The target was ribosomal protein eL30 from Tetrahymena thermophila: MVKKVTQDNIQSKLALVMRSGKATLGYKSTIKAIRNGTAKLVFISNNCPTVRKSEIEYYASLAQISIHHFVGSNVELGTACGKYHRCSTMAILDAGDSDILKTE

The starting binder was a 125-residue nanobody: EVQLVESGGGVVQPGGSLRLSCAASGFTFSEYYTYWYRQAAGIERELIAAIFISGGAHYVDSVKGRFTISRDNSENTMYLQMNSLRAEDTGLYYCARARSGFFNPARSLRQVGSWGQGTLVTVSS

Predicted complex (target, then binder):
């Protein structure tokens, strides 16, 4: 189990991306961003359907894009991105002021 | 306590095959990104294959088409089938588990949270 402190750190880094950078939310837009070469990092919620999860993982790995399996659900990922709707997958296009791309 | 125990290493001729196994305790393979790394004498460990949480696989170019990573969730065991072995495949092979839900295909060691002890593979005539 990933520690709560680690997840909270990721949530604040995502919030900074949403304020100062660029991201795209949703399955189709995430795939498009991977295929277009604009995605820098992709997130997958814990409850993303297995078929969609495997497709995102496959395309991201072929494109040499890092993957973050978010500990929380699509509700929690949507909230971390500052939205009032669920988000099962999303891609960071520009980190802005966030150091999220320097993780791990 | 997380433990990873590799087995199946040995001496094999060039062109031969081996199957490595990694038995895990303290976690379930399907919940983490997990990997095989290898280390030749005098160089640092390198990622060779990974299995995704979804069950899909990633391979580095030097082993693609020759090695197959897989897992058996009912036995909580991960495998590496190695075919068409070459002398340059000689080394200590490590099973590893991700530190977090992060996967970096650029072969970073920092993504690893737990290592096995290693199993030796020697490819020689």
């Amino acid at each position: 189990m990933v520690k709560k402190v680690t997840q909270d750190n990721i949530q604040s880094k995502l919030a900074l991306v949403m304020r100062s950078g660029k991201a795209t939310l949703g399955y189709k837009s995430t795939i498009k961003a991977i295929r277009n070469g604009t995605a820098k990092l992709v997130f997958i919620s814990n409850n993303c359907p297995t078929v969609r999860k495997s497709e995102i993982e496959y395309y991201a790995s072929l494109a040499q894009i890092s993957i973050h399996h978010f500990v929380g659900s699509n509700v929690e990922l949507g909230t971390a991105c500052g939205k009032y709707h669920r988000c099962s997958t999303m891609a960071i296009l520009d980190a802005g002021d966030s150091d999220i791309l320097k993780t791990e | 306590e997380v433990q990873l125990v590799e087995s199946g290493g040995g001496v094999v001729q060039p062109g031969g095959s081996l199957r490595l196994s990694c038995a895990a305790s303290g976690f379930t393979f399907s919940e983490y990104y997990t990997y095989w790394y290898r280390q030749a004498a005098g160089i640092e460990r390198e990622l060779i294959a990974a299995i995704f949480i979804s069950g899909g696989a990633h391979y580095v170019d030097s082993v693609k088409g020759r090695f197959t990573i897989s897992r058996d969730n009912s036995e909580n065991t991960m495998y590496l089938q190695m075919n068409s072995l070459r002398a340059e495949d000689t080394g200590l092979y490590y099973c590893a588990r991700a530190r977090s839900g992060f996967f970096n295909p650029a072969r970073s060691l920092r993504q690893v949270g737990s290592w096995g002890q290693g199993t030796l593979v020697t490819v020689s005539s």

The site spanned a target helix bearing Glu57 and Ser61, a loop around Ser66 and a strand from Ile67 to His69. The binder's CDR1 and CDR2 loops met the helix and His69, while CDR3 ran along the strand and reached the target's terminal Glu104. Numbering is sequential along each chain, not by an antibody scheme. All structures and outcomes were computed, not measured.

## Mutant 1: F102Y and P105V

In CDR3, Phe102 rested on target Ser66, and Pro105 on Gln64 through Ser66. Together, F102Y and P105V rendered the binder neither more nor less potent in prediction, so the starting design remained the current lead.

The pose shifted, bringing Tyr102 to target His69 and Val71, and Val105 to Glu104. Binder Phe103 lost its backbone hydrogen bond with target Ile67, so gains and losses may have cancelled.

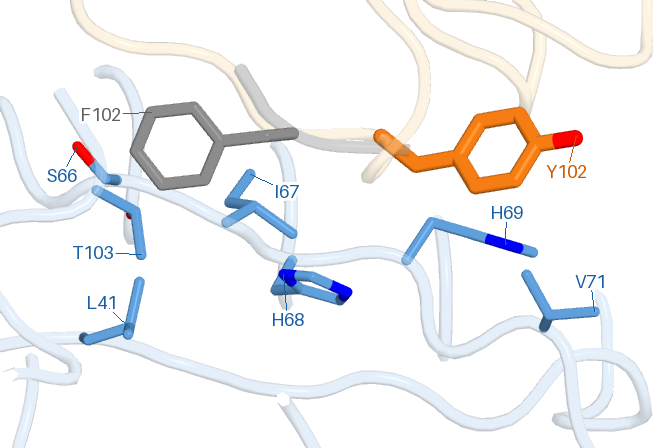
F102Y near target His69 and Val71, with the old side chain gray, the new one orange and target residues blue. These views use one predicted model apiece and draw its polar contacts as dashes; the text goes by what most predictions agree on, which may be fewer bonds.

## Mutant 2: S54K and P105Y

Binder Ser54 hydrogen-bonded to target Glu57 and touched the target's Lys53 and Ser54, while Pro105 lay on the target loop. With S54K and P105Y applied, binding was expected to weaken.

No reliable pose emerged. A long, positive lysine may fit poorly beside target Lys53, but either change could have been responsible.

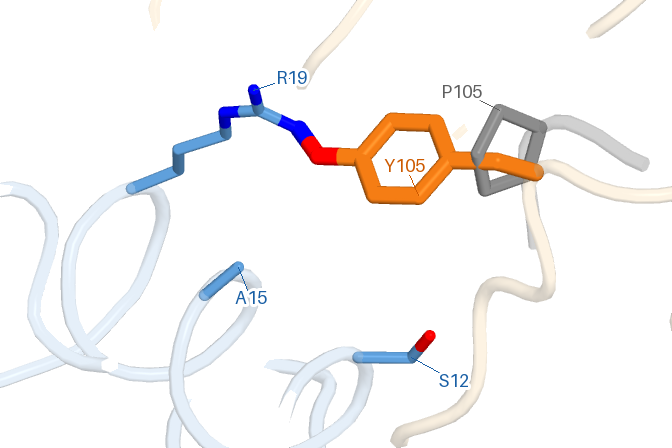
P105Y with target Ser12, Ala15 and Arg19, the old binder laid onto the new pose.

## Mutant 3: H58F and Q111N

His58 in CDR2 only grazed target Ser61, and Gln111 in CDR3 hardly reached Glu104. After H58F and Q111N, the complex was predicted to form more readily, and this mutant became the current lead.

Phe58 settled against target Ser61. Asn111 made no lasting contact, but neighbouring Arg110 gained hydrogen bonds to the backbone of target Lys102 and Thr103. Either the larger, less polar ring or an adjustment of CDR3 could explain the gain.

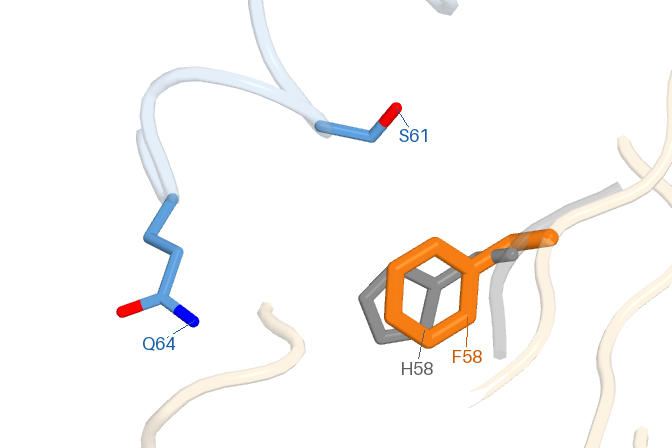
H58F beside target Ser61 and Gln64.

## Mutant 4: F102Y

Binder Phe102 now touched target Ser66 and Glu104. As for F102Y, which added a hydroxyl, modelled binding was essentially unaffected, and the change was not kept.

Tyr102 hydrogen-bonded to both residues, but binder Asn104 lost its own bond to Ser66. Trading polar partners probably brought little net benefit.

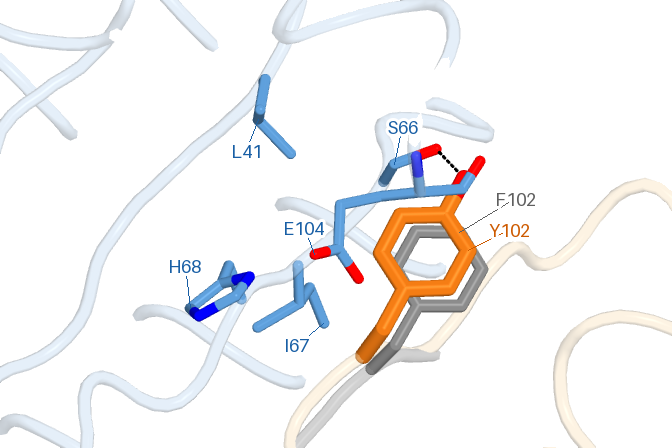
F102Y among target Ser66, His68 and Glu104.

## Mutant 5: Y33W and F102Y

Tyr33 in CDR1 hydrogen-bonded to target Glu57 and lay against Ile67 and His69, while Phe102 touched Ser66 and Glu104. In terms of predicted binding, Y33W with F102Y made the binder far inferior to the current lead.

Its placement was uncertain, leaving no contacts to explain the loss or assign it to one change.

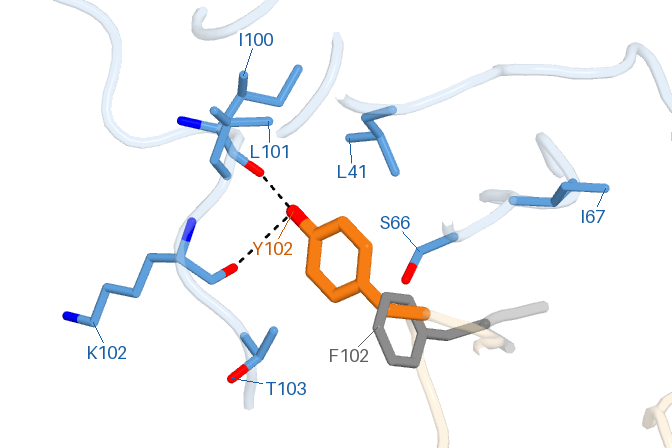
F102Y near target Leu41, Ser66 and Ile100.

## Mutant 6: Y33W and P105V

Binder Tyr33 spanned target Glu57, Ile67 and His69, while Pro105 touched only Gln64. The computed verdict on Y33W with P105V was strongly beneficial, and both joined H58F and Q111N in the current lead.

Trp33 hydrogen-bonded to target Glu57 and His69, and Val105 met Ser61. Binder Phe52 and Phe58 reached target Tyr58, and Phe102 now lay against target Ile10, Leu41 and His68. The broad indole may have bridged helix and strand better, while replacing the rigid proline perhaps let CDR3 settle differently.

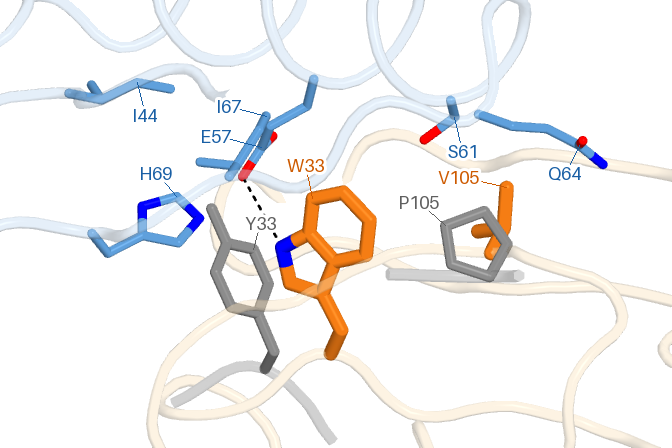
Y33W and P105V with target Glu57, Ser61, Ile67 and His69.

## Mutant 7: S54H and F58W

Binder Ser54 bonded to target Glu57, and Phe58 covered target Tyr58, Ser61 and Leu62. S54H and F58W were predicted to render the binder far less potent.

There was no dependable pose. Both changes enlarged side chains already against the helix, so crowding was a plausible cause.

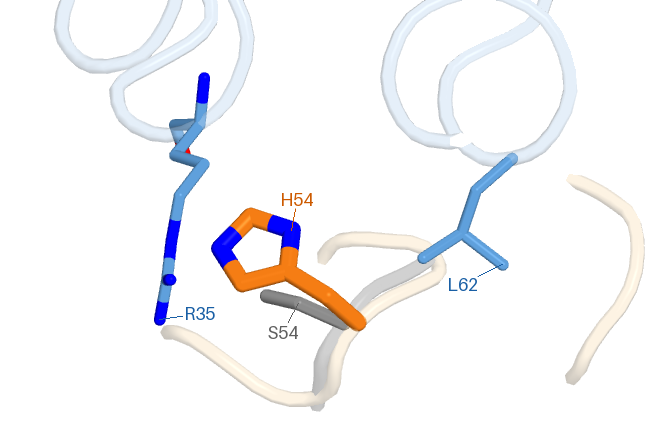
S54H with target Arg35 and Leu62, the old binder laid onto the new pose.

## Mutant 8: I53T and V105Y

Binder Ile53 leaned on target His69, and Val105 on Ser61. When I53T and V105Y were applied, modelled binding weakened sharply.

The binder could not be placed reliably. Threonine offers less nonpolar surface than isoleucine, and tyrosine may have been too bulky at 105, as perhaps in mutant 2, but neither was tested alone.

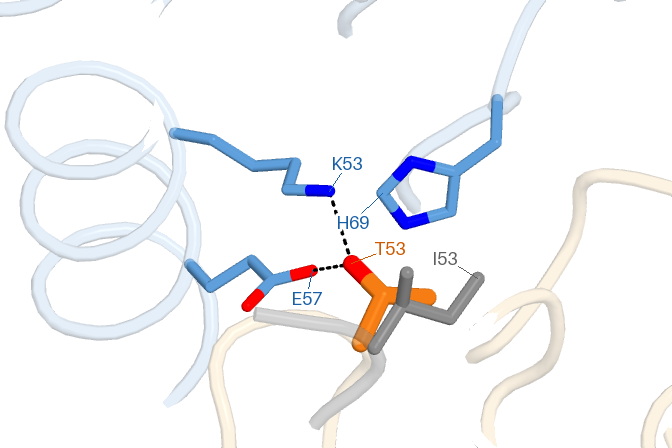
I53T beside target Lys53, Glu57 and His69.

## Mutant 9: W33Y and F102Y

Binder Trp33 bonded to target Glu57 and His69, while Phe102 touched Ile10, Leu41, His68 and the target's last two residues. After W33Y and F102Y, the complex was expected to form less readily.

Tyr33 kept only the Glu57 hydrogen bond, and Tyr102 sat by target Ser66 and Glu104. Val105 also left target Ser61, suggesting that the arrangement reached in mutant 6 had partly come undone.

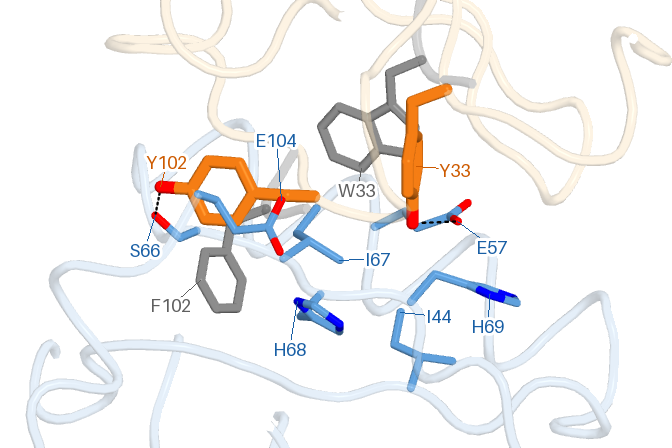
W33Y and F102Y with target Glu57, Ser66, His69 and Glu104.

## Mutant 10: F29L and W33Y

Binder Phe29 had no consistent target contact, whereas Trp33 engaged Glu57, Ile67 and His69. With F29L and W33Y, predicted binding suffered greatly.

No trustworthy pose was found. Losing the indole was one likely cause, though Leu29 might also have altered the shape of CDR1.

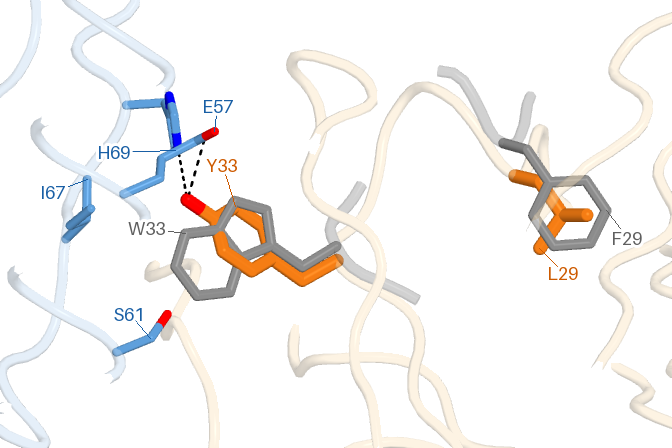
F29L and W33Y with target Glu57, Ile67 and His69.

## Mutant 11: W33Y

W33Y alone replaced the binder's indole between target Glu57, Ile67 and His69. For binding the target, it was predicted to be far inferior to the current lead.

Tyr33 still hydrogen-bonded to Glu57 and His69 but no longer touched Ile67. Binder Phe58 lost target Tyr58 and Leu62, and Phe102 lost Ile10. Tryptophan's value therefore seemed to lie in its shape and the surrounding packing it supported, beyond hydrogen bonding.

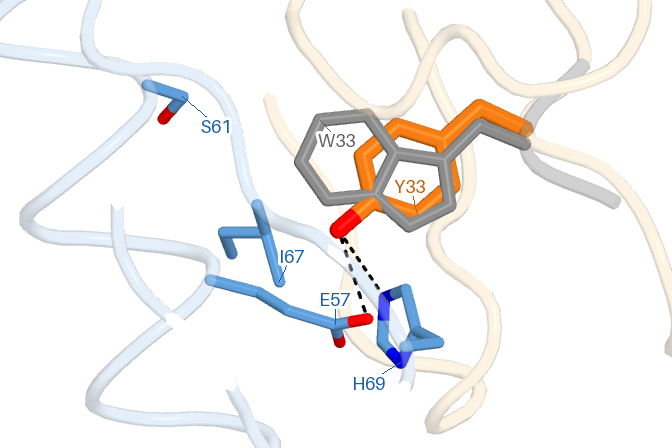
W33Y among target Glu57, Ser61, Ile67 and His69.

## Mutant 12: W33K and N104Q

Binder Trp33 linked the target's helix and strand, and Asn104 hydrogen-bonded to target Ser66. The computation judged W33K with N104Q strongly detrimental.

The pose was unresolved. Although lysine could in principle pair with target Glu57, it lacks a flat packing face, and the longer glutamine may have overshot Ser66.

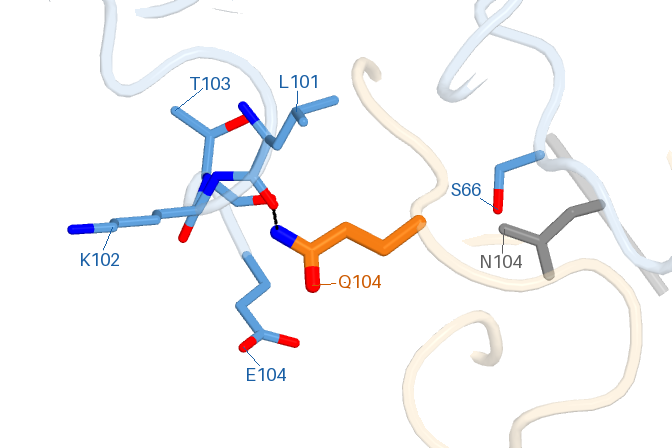
N104Q with target Ser66 and Leu101 through Glu104, the old binder laid onto the new pose.

## Mutant 13: F52R

Phe52 in CDR2 lay across target Glu57, Tyr58 and Ser61. F52R rendered the binder far less potent in the model.

No convincing pose remained. Despite the nearby negative charge, this stretch of helix apparently suited an aromatic ring better than a flexible cation.

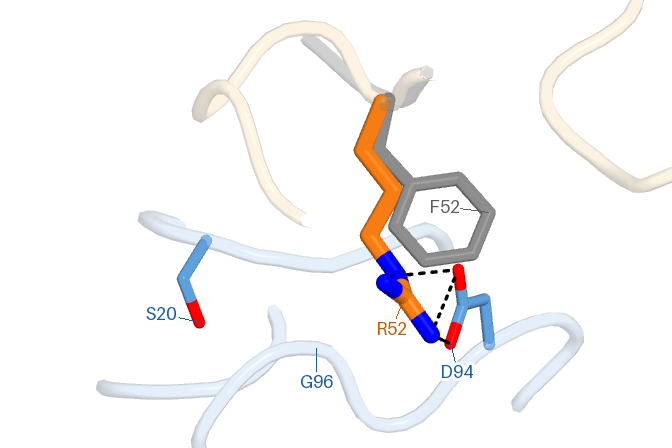
F52R with target Ser20, Asp94 and Gly96, the old binder laid onto the new pose.

## Mutant 14: W33Q

Binder Trp33 covered target Ile67 while bonding to Glu57 and His69. With W33Q applied, binding was expected to weaken greatly.

The prediction gave no firm placement. Glutamine can donate hydrogen bonds too, so the result again pointed to the missing ring surface.

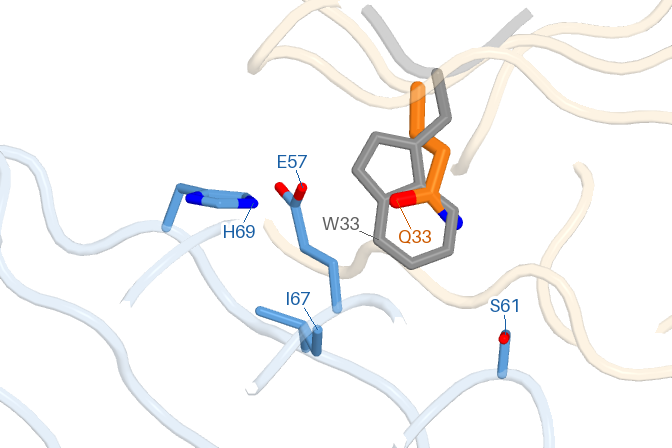
W33Q near target Glu57, Ile67 and His69.

## Mutant 15: F102Y

Binder Phe102 rested on target Ile10, Leu41, His68, Thr103 and Glu104. After F102Y, the complex was predicted to form more readily, and this mutant became the current lead.

Tyr102 kept the first three contacts and hydrogen-bonded to the backbone of target Ile100. The same change had made little difference in mutant 4, so Trp33 and Val105 had probably positioned the ring where a hydroxyl was useful. Mutant 5 differed from this one only in retaining Pro105, showing how much valine mattered in this setting.

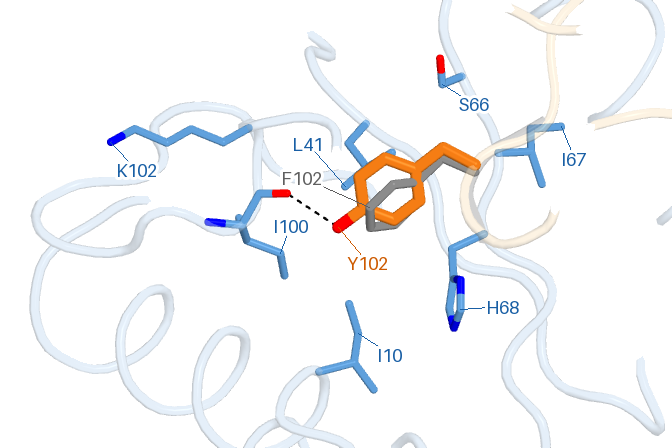
F102Y among target Ile10, Leu41, His68 and Ile100.

## What the target wanted

The best design carried Y33W, H58F, F102Y, P105V and Q111N, and was predicted to bind far better than the start, with a confidently modelled interface: EVQLVESGGGVVQPGGSLRLSCAASGFTFSEYWTYWYRQAAGIERELIAAIFISGGAFYVDSVKGRFTISRDNSENTMYLQMNSLRAEDTGLYYCARARSGYFNVARSLRNVGSWGQGTLVTVSS

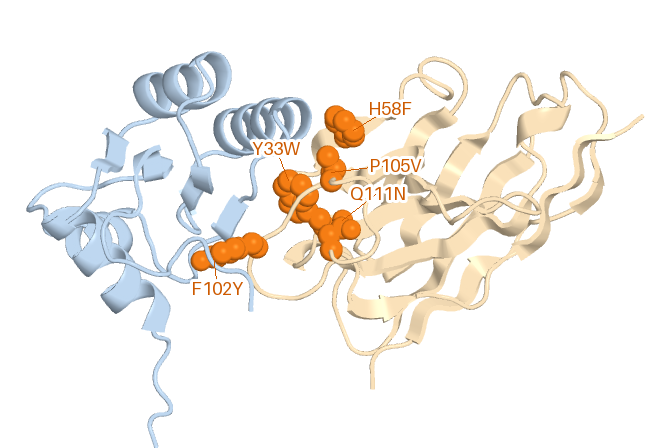
The final complex, with the target pale blue, the binder pale orange and the changed side chains as orange spheres.

The predictions favored tryptophan at binder position 33, bridging target Glu57, Ile67 and His69, and phenylalanines at 52 and 58 against the helix around target Tyr58 and Ser61. In CDR3 they favored compact valine at 105 and, with Trp33 and Val105 present, tyrosine at 102 against target Ile10 and Leu41. The best design also retained nonpolar Ile53, the small hydrogen-bonding Ser54 and Asn104, and the backbone bonds from Gly101 and Phe103 to the target strand.

The predictions argued against replacing Trp33 with smaller residues or putting arginine at 52. Larger residues at 54, tryptophan at 58, threonine at 53 and tyrosine at 105 also looked unfavorable, though that evidence came only from paired changes.